# Designing a minibinder against a DUF1492 protein

A tryptophan sits among the methionine, leucine and valine side chains of a helical surface on the DUF1492 domain-containing protein from Alicyclobacillus contaminans. Beside this oily patch runs a row of aspartates. Our 69-residue minibinder starts out spanning both.

Target sequence: MGSFDAEITVSKRSSGFRAAMERWHWLDGEKRRLEHQIARRRERIARWKADLANAGQKAITYDKDRVQGGQPYTMEDYVADTLERIERTEREISMLQHQYDEICDQIQDIEDMVALCRPEYQTVLTMYYRDKAPWHAIEAHTNYSKSRIYEILEETVAWVDGTLWSAERR

Starting binder: MSDSEEALRVVAYIIALLYAALASGEGRREEMQRIVRRQKRKVRRYGSGEEAERYMRKLEELEEEIRRL

The two are predicted to dock like this:
């Protein structure tokens, strides 16, 4: 009883409108994190490309001419190492871009659901679920009372769940 | 739950919301058209069998109703 009921509850809870909306804050944070990770890697690549251009003009070249035995670190070694770092970082960007696109897709799903809700409810839903704003900030912005805000949130969930039930019977 | 199952559950929510928006008259035509097109792409990508066919039929009905707005 408990195990089967809990499994059903978790499955229904994960499919519920409230559960989907509650992921929005995390998705929004992940989107920004991935943007920063991609930007930093692009900056590194730009710096390495600038370093390669500068090395072609400067004194690193004459260090190659002064090899005194052992295993010298040549200009060709430096260029090869730097190109390898660039290539590896480009592959990392490609993977991060894929993750970013998946996150944006999931956010778009949530935004589409909100766009289909009553227009006057949309700001409350966004502030509550995406921003996790405290109720007094929502009150100040919307001029709704706290009890009205909770009513909007509950009405939306009930409306979506009731609509889903009717649509499945079609 | 697989990515396909999760994606199709979201399609079901959005289909339901589209019907409700049409019934209440609150949806914007252009926005609903964009949403329908996006959901059709998701059904093609993730769906298979009778469930996908049912969702596609519902989305095509919705697309027609939205066009008439």
């Amino acid at each position: 009883m408990g195990s089967f009921d809990a499994e059903i509850t978790v499955s229904k809870r994960s499919s519920g409108f409230r559960a989907a909306m509650e992921r929005w804050h995390w998705l929004d944070g992940e989107k920004r994190r991935l943007e920063h990770q991609i930007a930093r890697r692009r900056e590194r690549i730009a710096r390495w490309k600038a370093d390669l251009a500068n090395a072609g003009q400067k004194a690193i070249t004459y260090d190659k001419d002064r090899v005194q035995g052992g295993q010298p670190y040549t200009m060709e070694d430096y260029v090869a190492d730097t190109l390898e770092r660039i290539e590896r970082t480009e592959r990392e960007i490609s993977m991060l871009q894929h993750q970013y696109d998946e996150i944006c897709d999931q956010i778009q799903d949530i935004e589409d659901m909100v766009a289909l809700c009553r227009p006057e409810y949309q700001t409350v839903l966004t502030m509550y679920y995406r921003d996790k704003a405290p109720w007094h900030a929502i009150e100040a912005h919307t001029n709704y009372s706290k009890s009205r805000i909770y009513e909007i949130l509950e009405e939306t969930v009930a409306w979506v769940d009731g609509t889903l039930w009717s649509a499945e019977r079609r | 739950m697989s990515d396909s199952e999760e994606a199709l559950r979201v399609v079901a929510y959005i289909i339901a919301l589209l019907y409700a928006a049409l019934a209440s008259g609150e949806g914007r035509r252009e926005e609903m058209q964009r949403i329908v097109r996006r959901q059709k792409r998701k059904v093609r990508r993730y769906g298979s069998g009778e469930e996908a066919e049912r969702y596609m039929r519902k989305l095509e009905e919705l697309e027609e109703e939205i066009r008439r707005l």

All structures and binding effects here are computed, not measured, and may be mistaken.

The binder's first helix lays L17 against the target's M113, L116, W159 and V160, while its second offers R38 and K42 to the target's aspartates. Each trial mutates the parent sequence, the best design so far, and only a variant that outranks the parent replaces it. Residues belong to the binder unless assigned to the target.

## Trial 1: D to A at position 3, R to L at 9, Y to F at 19, E to D at 31

What does altering the edges of the interface do?

Prediction: The variant ranks level with its parent. F19 rests against target R170 just as tyrosine does, so the hydroxyl looks dispensable. The other positions make little or no contact before or after.

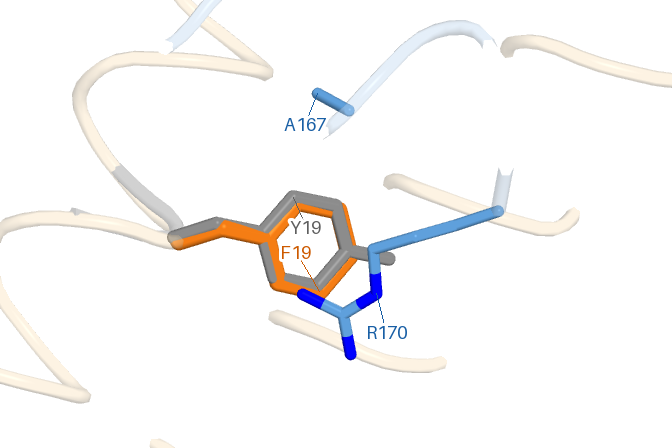
Y to F at position 19 near target A167 and R170, with the old side chain gray, the new one orange and target residues blue. Each close-up shows one of several predicted models, with close polar atoms joined by dashes; the discussion ignores those that don't recur across predictions.

## Trial 2: R to W at position 9, V to D at 10, E to D at 31, R to M at 38

How does a less positive binder fare?

Prediction: It ranks far lower. M38 gives up arginine's salt bridges to target D109 and D112 and its hydrogen bond to the backbone of target D105. Meanwhile D10 puts a negative charge beside target D109. Lost attraction and added repulsion probably both contribute.

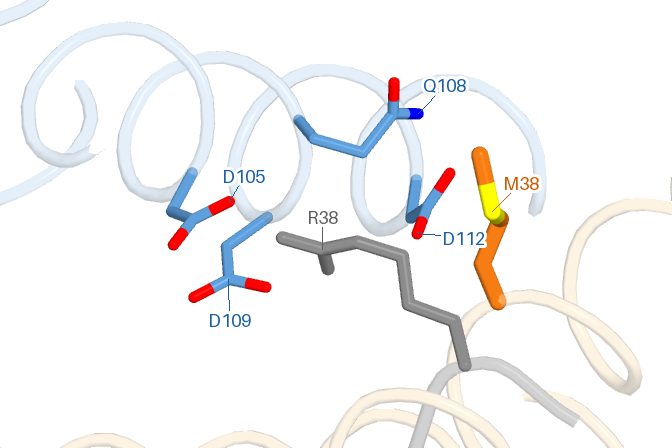
R to M at position 38, with target D105, Q108, D109 and D112.

## Trial 3: L to V at position 18, Q to M at 39

What follows from a shorter side chain on helix 1 and an oilier one on helix 2?

Prediction: The pair comes out ahead and becomes the parent sequence. V18 still leans on target L116, and M39, like the glutamine, only grazes target D109 and D112. K42 gains a salt bridge to target D105, but the mutated residues' own contacts do not explain the improvement.

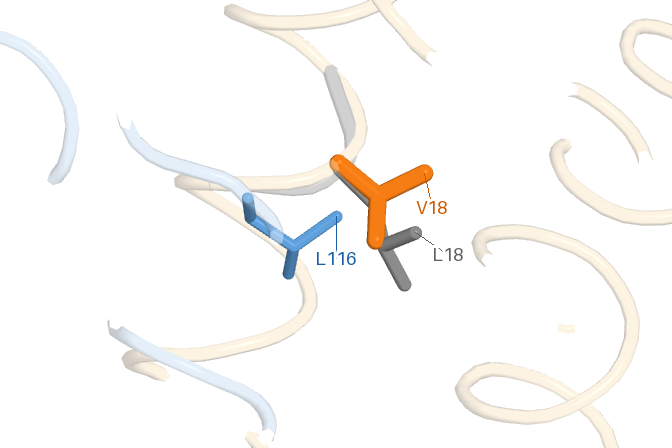
L to V at position 18, beside target L116.

## Trial 4: R to L at position 9, A to G at 12, A to P at 20, R to P at 28

How do glycine and proline affect the design?

Prediction: The ranking hardly moves. P20 keeps alanine's contact with target W159 but drops target T163, and the other new residues stay clear of the target. Proline often disrupts helices, but may be tolerated here because position 20 lies late in helix 1 and position 28 in a loop.

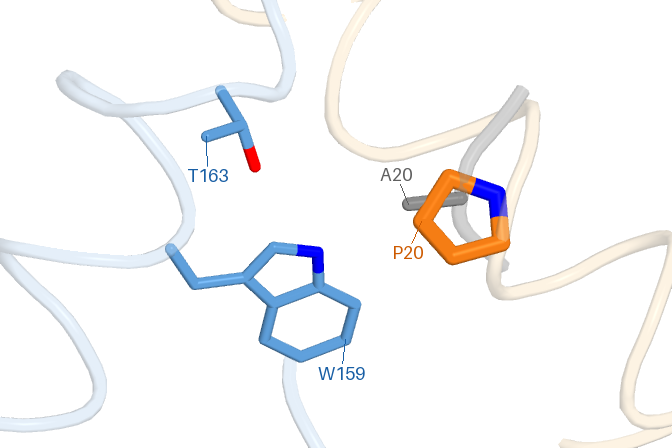
A to P at position 20, with target W159 and T163.

## Trial 5: R to Y at position 9, R to K at 38

Are lysine and arginine interchangeable opposite the aspartates?

Prediction: The variant scores about the same. K38 keeps the salt bridges to target D105 and D109 but loses target D112 and Q108. Y9 adds a hydrogen bond to the backbone of target G16. Lysine seems adequate, though Y9 could be masking a cost.

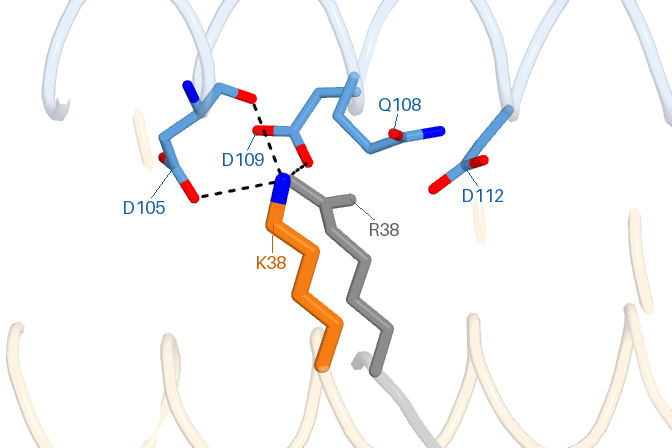
R to K at position 38, facing target D105, Q108, D109 and D112.

## Trial 6: Y to L at position 13, I to R at 35

What happens when one contact loses its ring and another gains a charge?

Prediction: This design outperforms the parent in silico and replaces it. I35 lies against target D112 and L116, whereas R35 forms a salt bridge with that aspartate, plausibly a better match for an acidic neighbor. L13 keeps target M113 and trades target G16 and L164 for F17. Neither mutation can be credited alone.

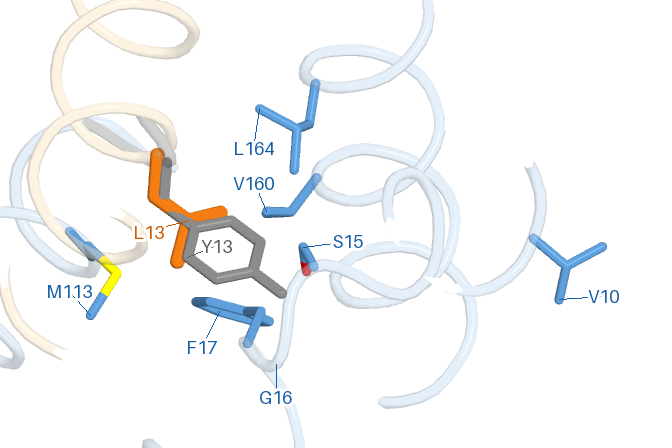
Y to L at position 13, with target G16, F17, M113, V160 and L164.

## Trial 7: A to Y at position 20, K to F at 58

How are aromatic rings received at the rim?

Prediction: They rank worse. Y20 presses against target W159 and hydrogen-bonds to target R118, and F58 settles on target A167, where the old residues make only glancing contact. But the binder shifts and L17 loses target W159, so the new contacts may come at a central one's expense.

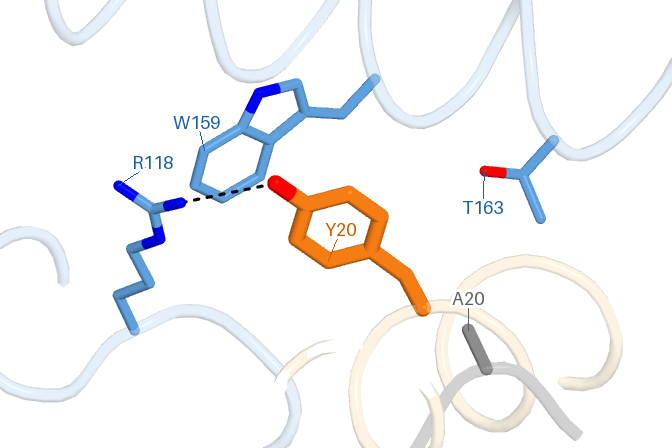
A to Y at position 20, with target R118, W159 and T163.

## Trial 8: L to Q at position 13, I to M at 14, A to K at 20, R to A at 35

What comes of redistributing polar and oily side chains?

Prediction: The variant falls far behind. A35 cannot make arginine's salt bridge to target D112, and the binder moves. Q13 hydrogen-bonds to the backbone of target F17, but sets a polar amide against target M113. M14 and K20 both find contacts, and the blame cannot be pinned on one mutation.

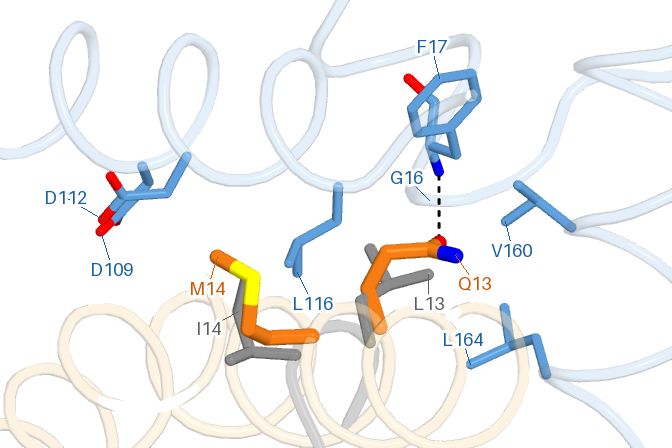
L to Q at position 13 and I to M at 14, near target F17, D109, D112 and L164.

## Trial 9: R to K at position 34, R to K at 35

Does the kind of positive side chain matter here?

Prediction: The two designs rank about equally. K35 preserves the salt bridge to target D112 and also touches target L116, while position 34 has no lasting contact either way. Charge appears to matter more than shape at position 35.

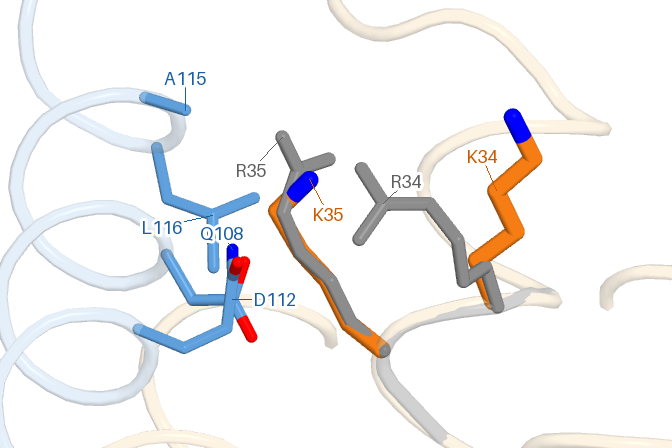
R to K at positions 34 and 35, with target Q108, D112, A115 and L116.

## Trial 10: R to M at position 9, A to I at 20, R to W at 35, K to R at 42

What does extra hydrophobic bulk do?

Prediction: The design scores far below its parent. Its placement on the target is too uncertain to read contacts from. Tryptophan cannot replace the charge that R35 offers target D112, which is one possible cause.

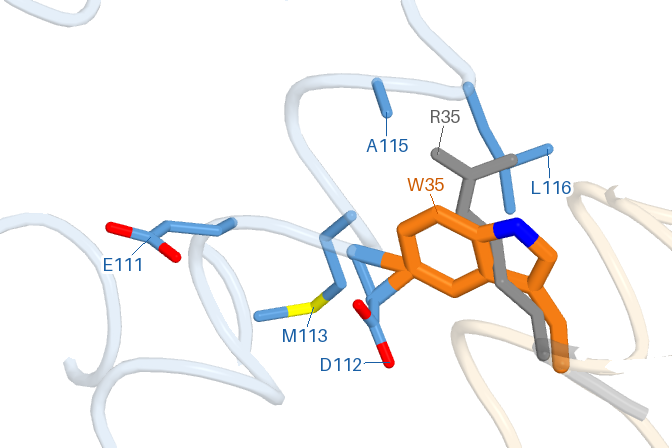
R to W at position 35, near target D112, M113 and L116.

## Trial 11: Y to Q at position 19, R to D at 34, R to N at 38, K to Y at 42

How does helix 2 fare with less positive charge?

Prediction: It ranks far worse, and no reliable complex emerges. In the parent, R38 and K42 both pair with target D105 and D109. Neutral asparagine and tyrosine cannot form those salt bridges, and D34 adds acid near an acidic surface.

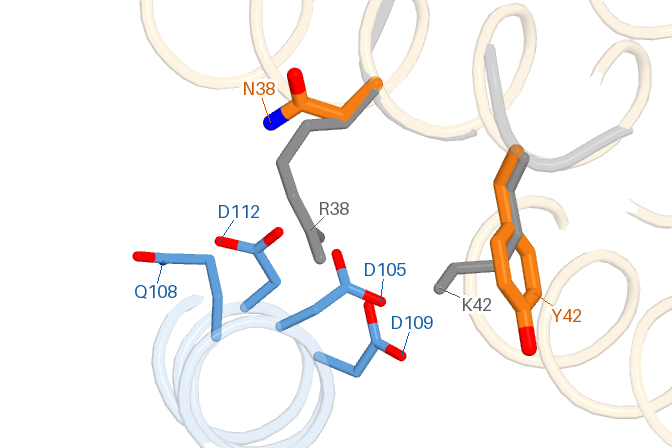
R to N at position 38 and K to Y at 42, overlaid on the parent's pose, with target D105, D109 and D112.

## Trial 12: A to G at position 12, I to Q at 14

What if helix 1 loses some hydrophobic surface?

Prediction: The variant underperforms in silico. Isoleucine touches target D112 and M113, while Q14 keeps only the methionine. G12 skims target L164 as alanine does and is tolerated in trial 4, making the polar Q14 the likelier cause.

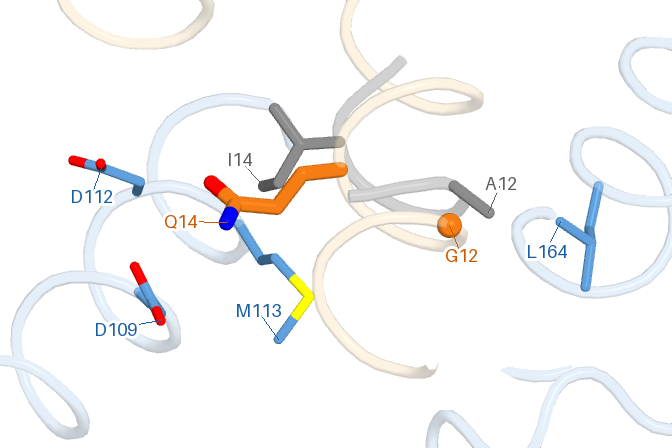
I to Q at position 14 and A to G at 12, with target D112, M113 and L164.

## Trial 13: R to K at position 9, L to P at 13, A to Q at 16, K to R at 42

What effect has a mid-helix proline in this combination?

Prediction: The design ranks far lower, without a dependable binding position. Proline may distort the helix where L13 meets target F17 and M113. Glutamine may also crowd the spot where little A16 fits against target T163 and L164.

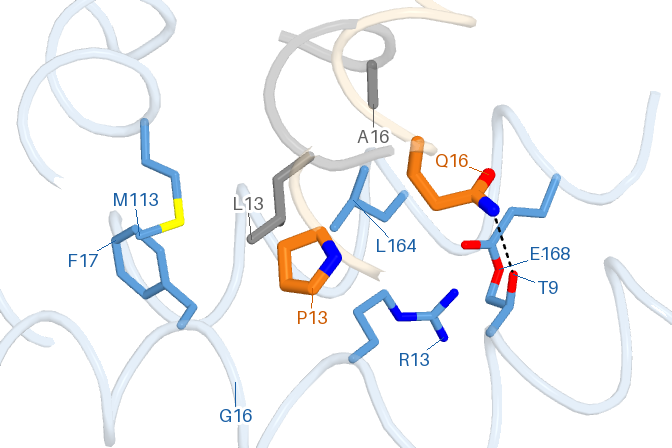
L to P at position 13 and A to Q at 16, near target F17, M113 and L164.

## Trial 14: L to F at position 17, A to I at 21

How does the oily patch take larger side chains?

Prediction: The pair comes out far behind, and its docking is unresolved. L17 already nestles among target M113, L116, W159 and V160, and A21 just reaches target L116. A rigid ring and a branched neighbor may not fit there.

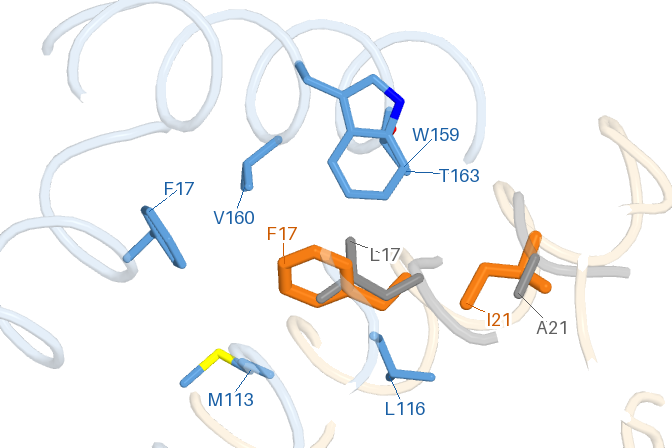
L to F at position 17 and A to I at 21, with target M113, L116, W159 and V160.

## Trial 15: I to V at position 14, R to K at 34

How much do two conservative mutations matter?

Prediction: The variant ranks far worse. V14 only brushes target M113 and L116, losing isoleucine's firmer packing on target D112 and M113, and the binder shifts. K34 makes no steady contact and is tolerated in trial 9, which points to the shorter valine.

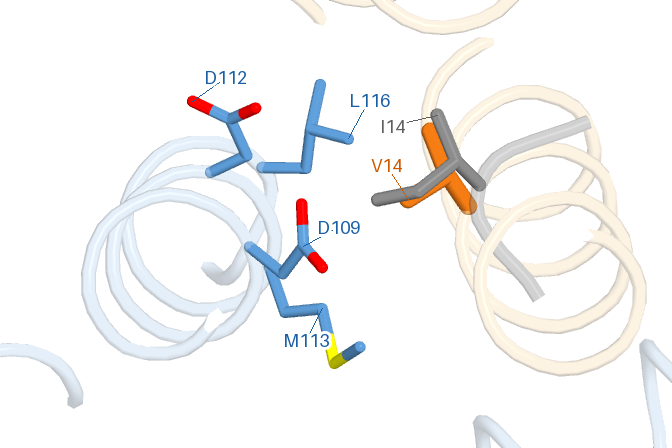
I to V at position 14, with target D109, D112, M113 and L116.

## Trial 16: R to Q at position 9, A to D at 12, L to V at 17, K to R at 42

What follows from a smaller central residue and an added acid?

Prediction: This design scores far below the parent and cannot be placed with confidence. Valine may underfill the hollow that L17 occupies beside target W159, and D12 brings charge near the oily target L164. R42 recurs in several steep losses, but is never tested alone.

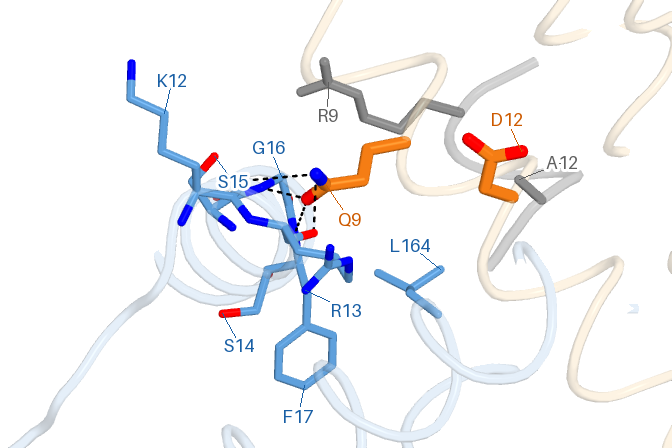
R to Q at position 9 and A to D at 12, near target S14, S15 and L164.

## Trial 17: A to W at position 12, L to I at 13, R to M at 38, K to Q at 42

What happens with a bulkier helix 1 and a more neutral helix 2?

Prediction: The variant underperforms badly in silico, leaving its contacts uncertain. As in trial 11, the charges that pair with target D105 and D109 are gone. W12 might also crowd target L164.

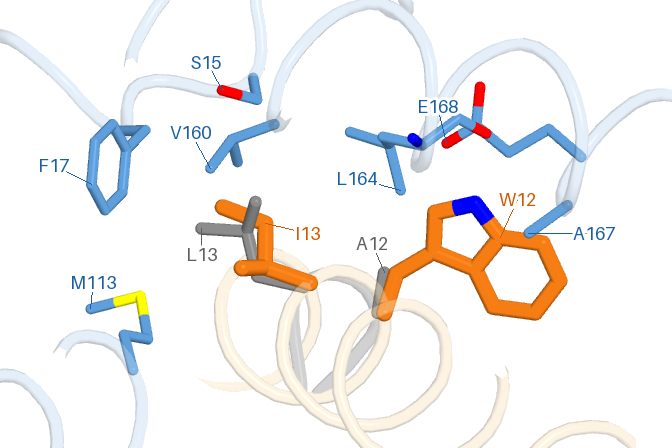
L to I at position 13 and A to W at 12, overlaid on the parent's pose, with target F17, M113 and L164.

## Trial 18: E to R at position 6, V to S at 10, A to G at 12, L to Y at 13

How does the original tyrosine do with different neighbors?

Prediction: The combination ranks higher and becomes the parent sequence. Y13 keeps leucine's contacts with target F17 and M113 and adds target G16, V160 and L164. It also hydrogen-bonds to target D161 and the backbone of target G16 and F17.

S10 adds a hydrogen bond to target D109, which valine only touches. R6 reaches target Q106 and R23, despite sharing the latter's charge. Tyrosine's removal is part of the gain in trial 6, so its value may depend on its neighbors, and the credit stays with the group.

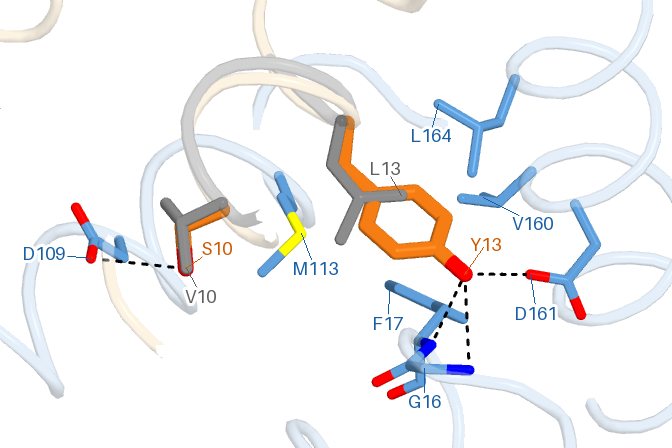
L to Y at position 13 and V to S at 10, with target G16, F17, D109, M113 and D161.

## Trial 19: G to K at position 12, Y to H at 13, R to Y at 54, K to I at 58

How does histidine compare with tyrosine, alongside these other mutations?

Prediction: The design ranks far lower. H13 retains much of the packing but loses target V160 and the hydrogen bonds to target G16 and D161, perhaps because it is shorter. K12 now lies against target L164, while Y54 and I58 stay off the target.

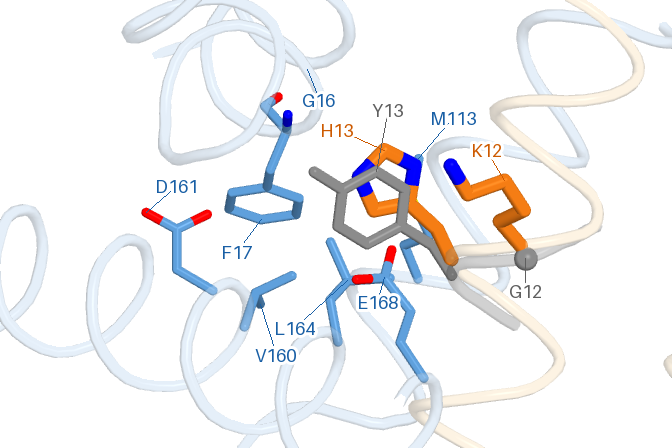
Y to H at position 13 and G to K at 12, with target G16, V160, D161 and L164.

## The final design and what this target wants

The best design is the one from trial 18. It ranks far above the start, with a confidently predicted interface. It carries R6, S10, G12, V18, R35 and M39, with the original tyrosine back at position 13.

Final binder: MSDSERALRSVGYIIALVYAALASGEGRREEMQRRVRRMKRKVRRYGSGEEAERYMRKLEELEEEIRRL

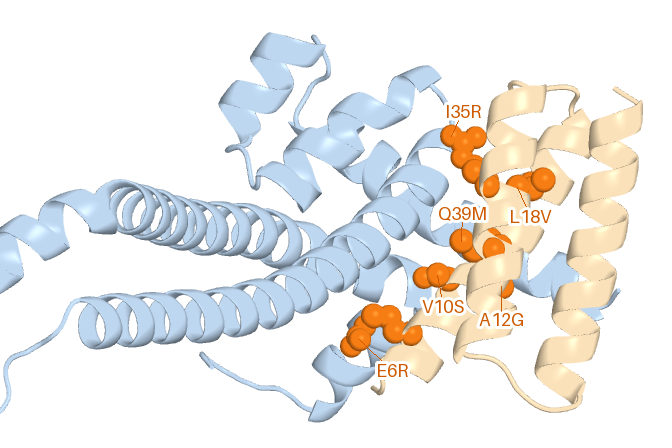
The final complex, with the target pale blue, the binder pale orange and side chains that differ from the start as orange spheres.

On helix 1, the predictions favor closely fitted hydrophobic side chains: isoleucine at 14 against target M113, leucine at 17 beside target W159, and a small alanine at 16. Position 13 takes leucine or tyrosine, with tyrosine making richer contacts in the final setting. Serine at 10 suits target D109.

On helix 2, they favor positive charge at 35, 38 and 42, facing target D105, D109 and D112. Lysine appears able to stand in for arginine at 35 and 38. In the final model, R45 and Y46 extend this polar strip to target E102.

The combinations that fare poorly suggest what to avoid: neutralizing those positive residues, putting an acid beside target D109, resizing L17, making position 14 shorter or polar, and placing proline in the middle of helix 1.